Variants of an antibody Fv against a Limosilactobacillus DUF5659 domain-containing protein

Target, the DUF5659 domain-containing protein: MNTATLKALQNWLHGRGYILEQGDSQLILKYHGKERAVITSPDRYQVKDLDLDFNDWVEFNKCIRNIRHYLASND

Starting Fv, with VH and VL each numbered sequentially: VH: QVQLVQSGAEVKKPGASVKVSCKGSGYTDTGDLYHWVRQAPGQRLEWIGEIDPEDGDTYYNQKFKGRVTLTVDISASTAYMELSSLRSEDTAVYYCARAALSDDSSTYGLVWGQGTLVTVSS VL: DVVMTQSPLSLPVTPGEPASISCRSSQSDLESDDSIFANWYLQKPGQSPQLLIYGFSKRFSGVPDRFSGSGSGTDFTLKISRVEAEDVGVYYCMQEGYDHGTFGQGTKVEIK

The predicted pose of the binder on its target:
């Protein structure tokens, strides 16, 4: 995944049906208008929806990983 | 059927390097990560790192950072794990794993390779 | 670093009886609305690990309904309602979604 900038990451996520919004000190990951996660650092995030089919779980974890890697690469 | 087939057992001396291959077949989805995990004799499973085949982006367990390199050859559907500066405590069975969408199915399967025994001894 | 601690480490069972395995994460910075994902794997003798439970309570495809997972905060439980001979092996919990995958020590389930 080439997500060196927030815009590139947001575009990549949008292609998978996810919207990533930037707050003051956190990123909010949404799917079909619902929050799925709140990410505050590369090492910390909160999940807001635990009832995912396995296919959706695989996609969600890849999205979270890429967000965390973006944050780690940009500090 | 979805398969991950790993390279054969290796015997190495301390200080050497080893490169384990993990060849996939039976799937067309390139979207999931390859994970690498090891298990020393009588010990728990230990996560080594992961690689995104889409762009080669990696994330390593900090214990191994600096000694491990993960790569993928997309055209050969093969992931590689190279571990350098081997020590006796690196003796373990090394596994690759990923989720994959089977060519014959619309359902994701979770696939593990058969494991590769790496023995490090003088 | 997050440490996953399983209990018990050895669990001899009689076929047809229930079994319960506990797992605790050492993660200490959880807020009251934080979530921890816990996965459960079974490694049968001489085999690669296989996924049983993901997202702390969801059964993977093909896993019998005698397996169930639950969790609250940093504590997770795998239950087998009626153990069968094919259920022997080492069970591992694994935390995802905080730092990196961290496995517990394993619980060896065997027929007594």
């Amino acid at each position: 995944m080439n997500t060196a900038t927030l815009k590139a990451l947001q575009n990549w996520l949008h292609g998978r049906g996810y919207i990533l919004e930037q707050g003051d000190s956190q990123l909010i990951l949404k799917y079909h208008g619902k929050e799925r996660a709140v990410i505050t650092s590369p090492d910390r995030y909160q999940v807001k929806d635990l009832d995912l089919d396995f296919n959706d779980w695989v996609e969600f974890n890849k999205c979270i990983r890429n967000i965390r890697h973006y944050l780690a690469s940009n500090d | 059927q979805v398969q991950l087939v790993q390279s054969g057992a290796e015997v190495k001396k301390p200080g050497a390097s080893v490169k384990v291959s993990c060849k996939g077949s039976g799937y067309t989805d390139t979207g999931d990560l390859y994970h690498w995990v090891r298990q020393a004799p009588g010990q728990r499973l230990e996560w080594i790192g992961e690689i995104d085949p889409e762009d080669g982006d990696t994330y390593y367990n900090q214990k191994f950072k600096g000694r491990v390199t993960l790569t993928v050859d997309i055209s050969a559907s093969t992931a590689y794990m190279e571990l350098s500066s081997l020590r006796s405590e690196d003796t373990a069975v090394y596994y690759c794993a990923r989720a994959a969408l089977s060519d014959d199915s619309s359902t994701y399967g979770l696939v593990w390779g058969q494991g590769t025994l790496v023995t490090v001894s003088s | 670093d997050v440490v996953m601690t399983q209990s018990p480490l050895s669990l001899p069972v009689t076929p047809g009886e229930p079994a319960s395995i506990s797992c605790r994460s050492s993660q200490s910075d959880l807020e009251s609305d934080d979530s921890i994902f816990a996965n459960w794997y079974l490694q049968k003798p001489g085999q690669s690990p296989q996924l049983l439970i993901y997202g702390f309570s969801k059964r993977f495809s093909g896993v019998p309904d005698r397996f169930s997972g639950s969790g609250s905060g940093t504590d997770f439980t795998l239950k087998i309602s009626r153990v069968e001979a094919e259920d022997v092996g080492v069970y591992y919990c694994m935390q995802e979604g905080y730092d990196h995958g961290t496995f517990g020590q394993g619980t060896k389930v065997e027929i007594k």

Every structure and binding outcome here comes from computation, not experiment.

1. The VH D55N candidate is predicted to keep the binding strength of the starting Fv, which remains the parent sequence. In CDR-H2, the aspartate rests against target M1, while the asparagine finds no steady partner. That contact appears dispensable.

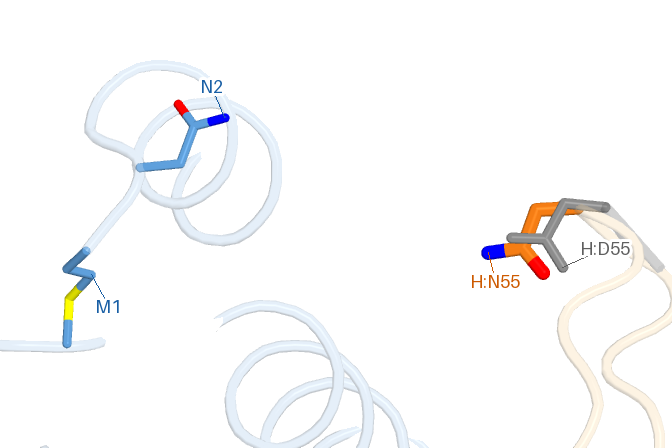
VH D55N near target M1 and N2, with the old side chain gray, the new one orange and target residues blue. In every panel, a dashed line is a polar contact in that particular model; only those that persist from model to model count as bonds in the text.

2. In the VH D55Y candidate, the modelled interaction with the target is preserved. Tyrosine keeps the contact with target M1 and adds packing and a hydrogen bond to W12. VH D57 loses its salt bridge to target R65, and with no net gain, VH D55 stays.

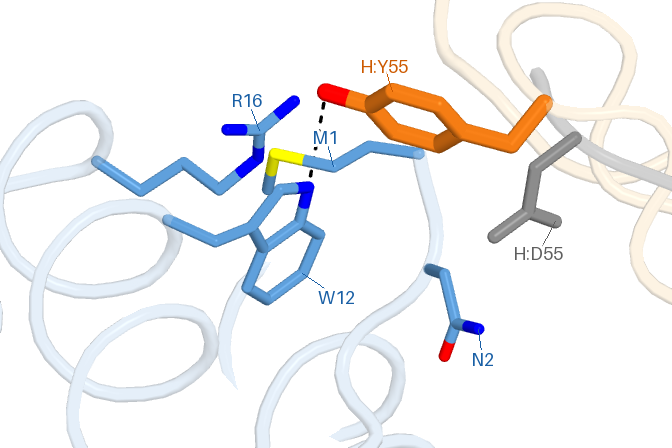
VH D55Y with target M1, N2, W12 and R16.

3. With VL S35M, the predicted association seems to hold. Both CDR-L1 residues touch target V47 and hydrogen-bond to its backbone, and methionine also reaches K48 and D49. A lost contact between VL F56 and target L50 may offset the longer reach. Serine is retained.

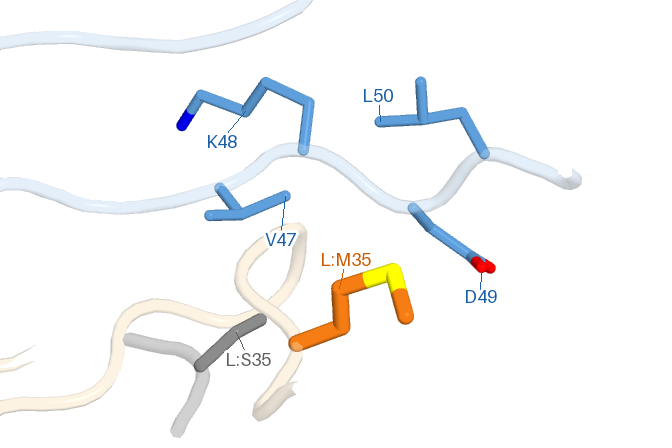
VL S35M with target V47, K48, D49 and L50.

4. The computed effect of VL E31Y on binding is neutral. This CDR-L1 position trades a salt bridge with target R44 for packing against it, suggesting that either suits the arginine. The parent sequence is unchanged.

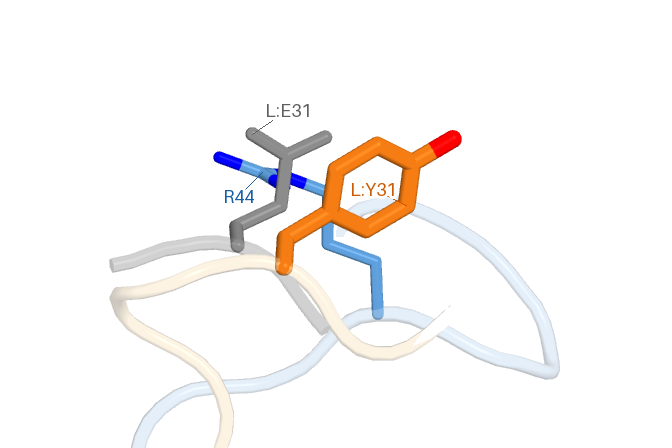
VL E31Y beside target R44, with the old binder laid onto the new pose.

5. From what the model says, VH Y59D likely enhances binding. The CDR-H2 tyrosine lies against target H69, whereas aspartate hydrogen-bonds to H69 and forms a salt bridge with R65. An acid plausibly suits this basic helical surface better. The candidate becomes the parent sequence.

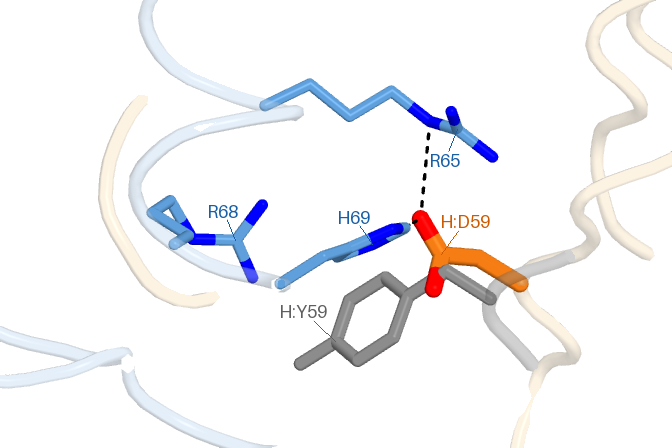
VH Y59D with target R65, R68 and H69.

6. The interaction made by the VL E96Q candidate gains predicted strength over the parent sequence. Glutamate at this CDR-L3 position has no steady target contact, but glutamine settles against target W57. A neutral amide is probably easier to bury beside an aromatic ring than a charge. The change is carried forward.

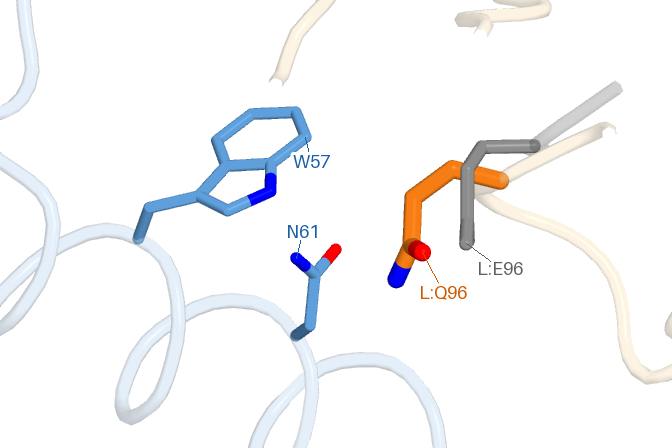
VL E96Q with target W57 and N61.

7. In the VL D34W candidate, the computed interaction is preserved. The CDR-L1 aspartate's packing and salt bridge with target R44 give way to tryptophan packing on Y45. Other contacts drop out, including that of VL Y98 with target D43, so the exchange looks even. It is not adopted.

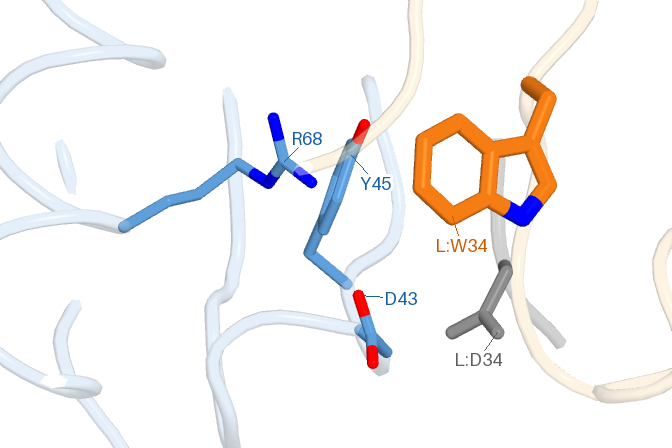
VL D34W with target D43, Y45 and R68, the old binder overlaid on the new pose.

8. With VL D99R, the modelled association seems to improve. The CDR-L3 aspartate has no steady partner, while arginine engages target D43 through packing, a salt bridge and a backbone-to-backbone hydrogen bond. Complementary charge is a likely reason. VL Q96 also gains a hydrogen bond to target Y45, and the VH D59 salt bridge moves from target R65 to R68. The change joins the parent sequence.

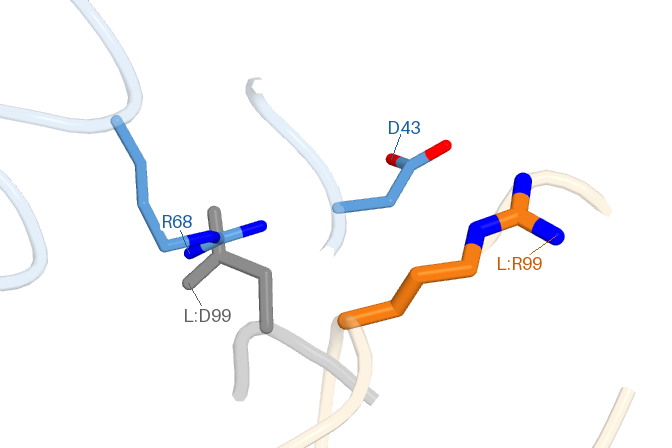
VL D99R with target D43 and R68, the old binder overlaid on the new pose.

9. The predicted effect of the reversal VL Q96E is detrimental. Glutamine now hydrogen-bonds to target Y45 and N61 and lies against W57, whereas glutamate only grazes W57 and N61. This supports a preference for the neutral amide, which can donate hydrogen bonds as well as accept them. Glutamine stays.

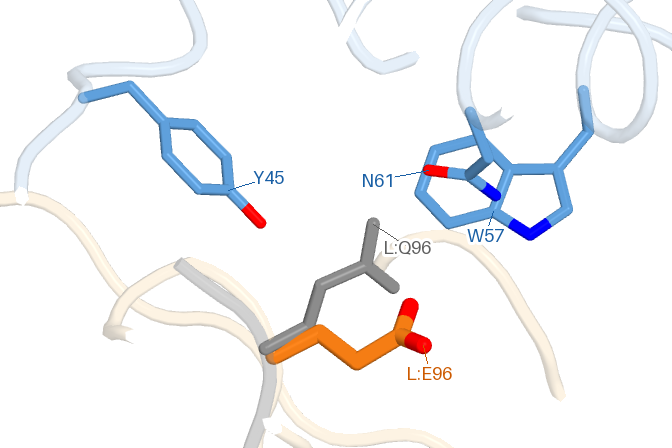
VL Q96E with target Y45, W57 and N61.

10. According to the model, VL R99Y likely diminishes binding. Tyrosine gives up all of the arginine's contacts with target D43 and merely brushes R68. Bulk apparently cannot replace the positive charge, and arginine is kept.

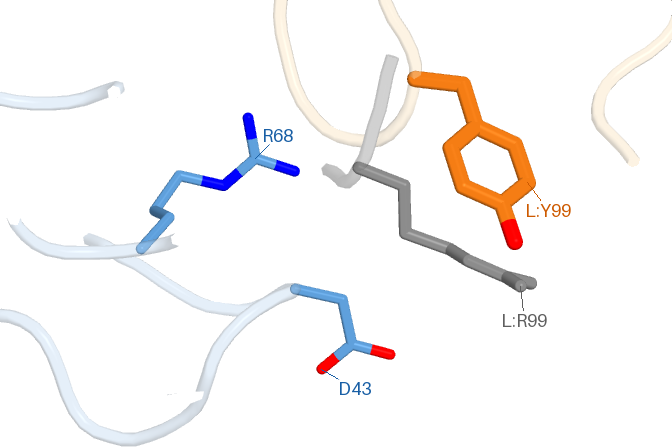
VL R99Y with target D43 and R68.

11. The VL F56L candidate gains computed binding strength over the parent sequence and replaces it. Both CDR-L2 side chains sit against target L50. With leucine, nearby VL K58 adds packing on target D51, although VH D59 loses its salt bridge to target R68. The smaller residue may let the loop fit more closely, but the contacts do not clearly explain the gain.

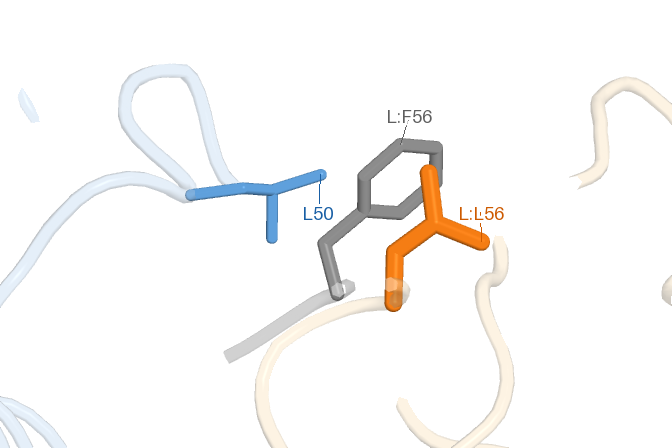
VL F56L beside target L50.

12. In the VH D57W candidate, the predicted interaction is preserved. The CDR-H2 aspartate makes a salt bridge and a backbone hydrogen bond with target R65, and also hydrogen-bonds to H69. Tryptophan keeps a bond to H69 and leans on both residues, while VH D59 regains its salt bridge to target R68. These shifts seem to cancel, and aspartate stays.

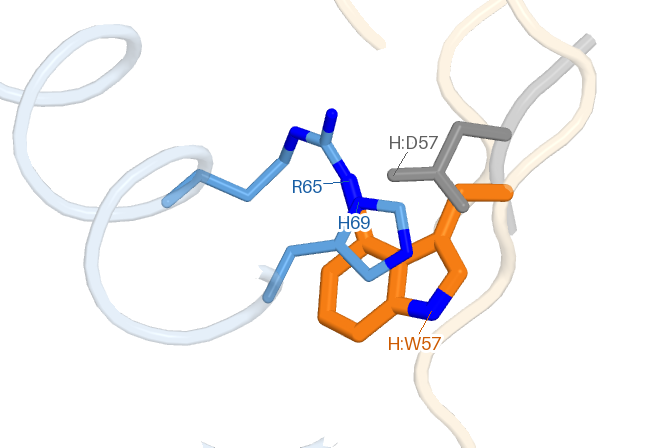
VH D57W with target R65 and H69.

13. With VL G97F, the modelled association seems to deteriorate. The CDR-L3 glycine makes a backbone-to-backbone hydrogen bond with target Y45. Phenylalanine contacts target Y45, W57, F60, N61 and I64, but that bond disappears, as does the one from VL Q96 to Y45. The added packing apparently cannot repay those losses, and the change is dropped.

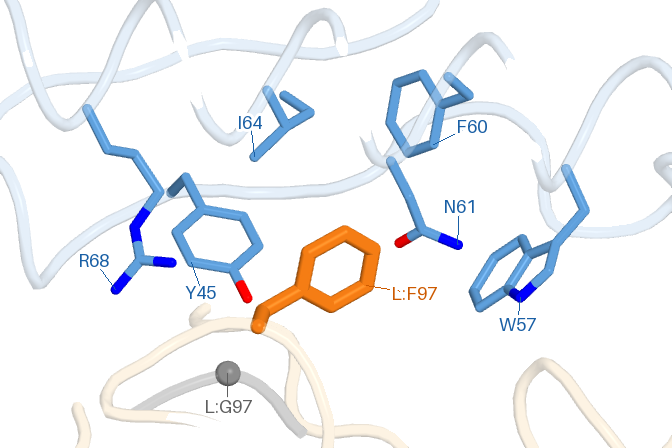
VL G97F with target Y45, W57, F60, N61 and I64, the old binder overlaid on the new pose.

14. The computed effect of VH D57F on binding is neutral. Phenylalanine rests on target H69 and makes none of the aspartate's polar bonds to R65 or H69. Together with the tryptophan result, this suggests that aromatic packing can stand in for them. The parent sequence stands.

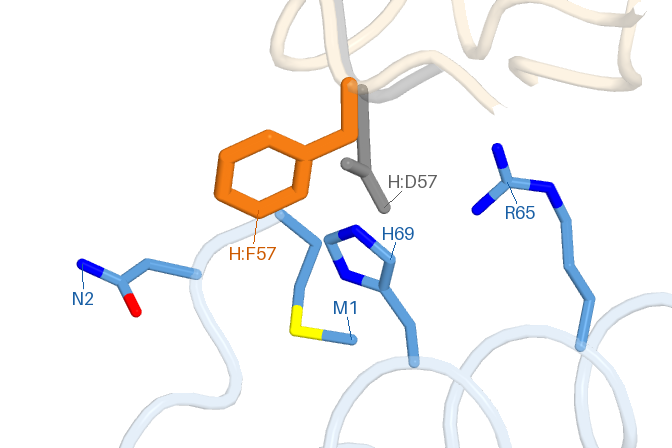
VH D57F with target M1, N2, R65 and H69.

15. From what the model says, VH S106D likely has no effect on binding. Either residue at this CDR-H3 position makes a backbone hydrogen bond with target N55, so the side chain may matter little. Serine remains.

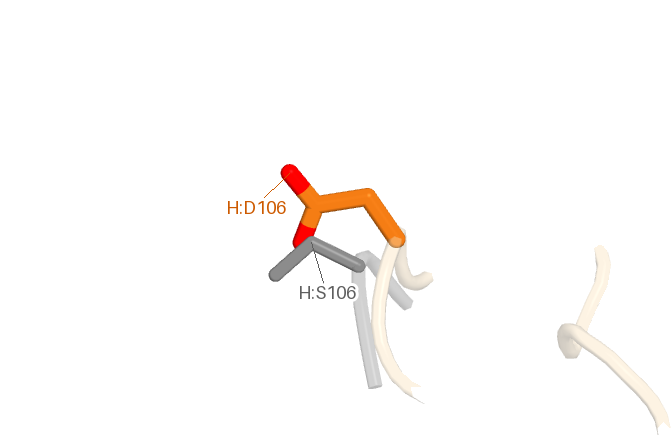
VH S106D, with no target residue close enough to be drawn.

16. The VL G97I candidate loses a great deal of predicted strength against the parent sequence. The backbone bond to target Y45 is gone, and isoleucine scarcely reaches R68. Packing by VL L56 and K58 on target L50 and D51 is also lost, as is that of VH D59 on target H69. Both bulky replacements suggest that this loop needs the small size or flexibility of glycine, which is kept.

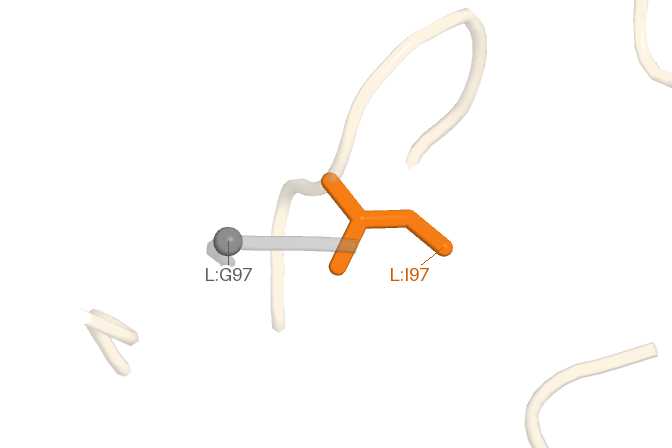
VL G97I, the old binder overlaid on the new pose, with no target residue close enough to be drawn.

17. In the VL N39L candidate, the modelled interaction is weakened. The CDR-L1 asparagine only skims target W57. Leucine packs against it, but VL F37 loses contact with target V47 and L50, and VL D33 loses its backbone hydrogen bond with target Q46. Leucine may displace the loop, and it is not retained.

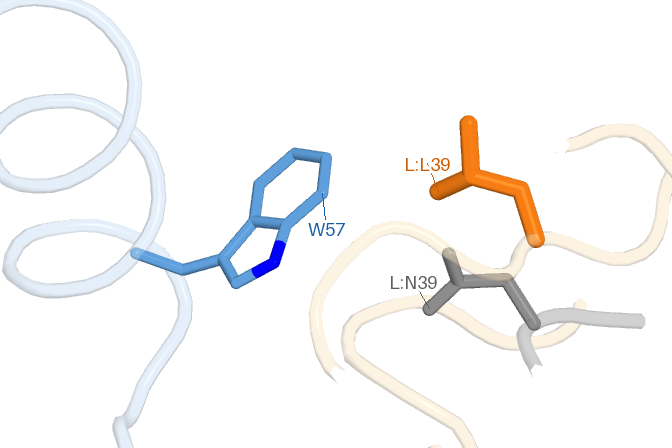
VL N39L beside target W57.

18. With VH D59E, the predicted association seems to hold. In the parent sequence, aspartate only rests against target H69. The longer glutamate hydrogen-bonds to H69 and forms a salt bridge with R68, yet brings no gain. Negative charge here may matter more than a particular pairing. Aspartate stays.

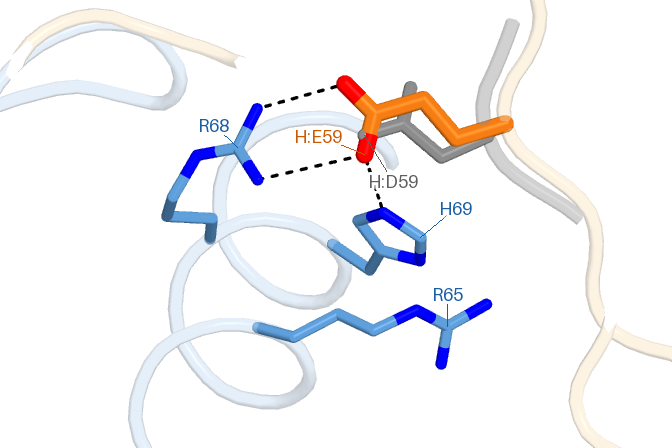
VH D59E with target R65, R68 and H69.

The best design overall carries VH Y59D with VL F56L, E96Q and D99R. It ranks far above the start in predicted binding, and its interface is modelled with confidence.

Final sequence: VH: QVQLVQSGAEVKKPGASVKVSCKGSGYTDTGDLYHWVRQAPGQRLEWIGEIDPEDGDTDYNQKFKGRVTLTVDISASTAYMELSSLRSEDTAVYYCARAALSDDSSTYGLVWGQGTLVTVSS VL: DVVMTQSPLSLPVTPGEPASISCRSSQSDLESDDSIFANWYLQKPGQSPQLLIYGLSKRFSGVPDRFSGSGSGTDFTLKISRVEAEDVGVYYCMQQGYRHGTFGQGTKVEIK

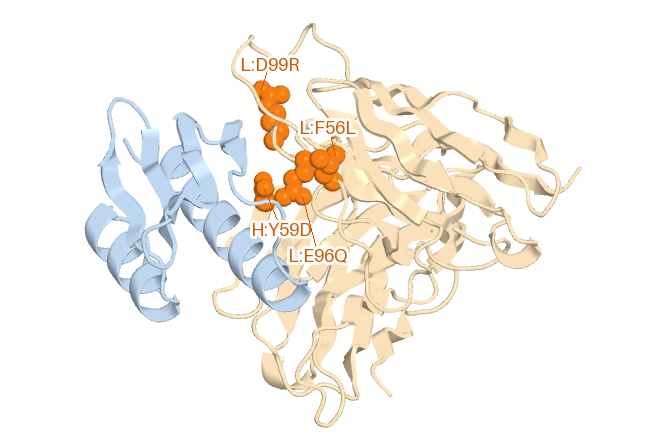
The whole final complex, with the target pale blue, the binder pale orange and the side chains that differ from the start as orange spheres.

Against this target, the predictions favor a CDR-L3 with neutral glutamine at VL 96 beside target Y45, W57 and N61, glycine at VL 97 for the backbone bond to Y45, and arginine at VL 99 to pair with target D43. They prefer leucine to phenylalanine at VL 56, against target L50, and an acid at VH 59, facing target R65, R68 and H69. In the final model, VH E50, D52 and E54 also pair with target R65 or K62, while VH Y108 and VL F37, Y54 and F60 cover the hydrophobic surface around target F54 and W57, though no candidate tests these positions.

The replacements tried at VH 55, 57 and 106 and at VL 31, 34 and 35 are tolerated without predicted benefit. The predictions disfavor an acid at VL 96 or 99, tyrosine at VL 99, leucine at VL 39 and, above all, bulk at VL 97, even when it adds packing.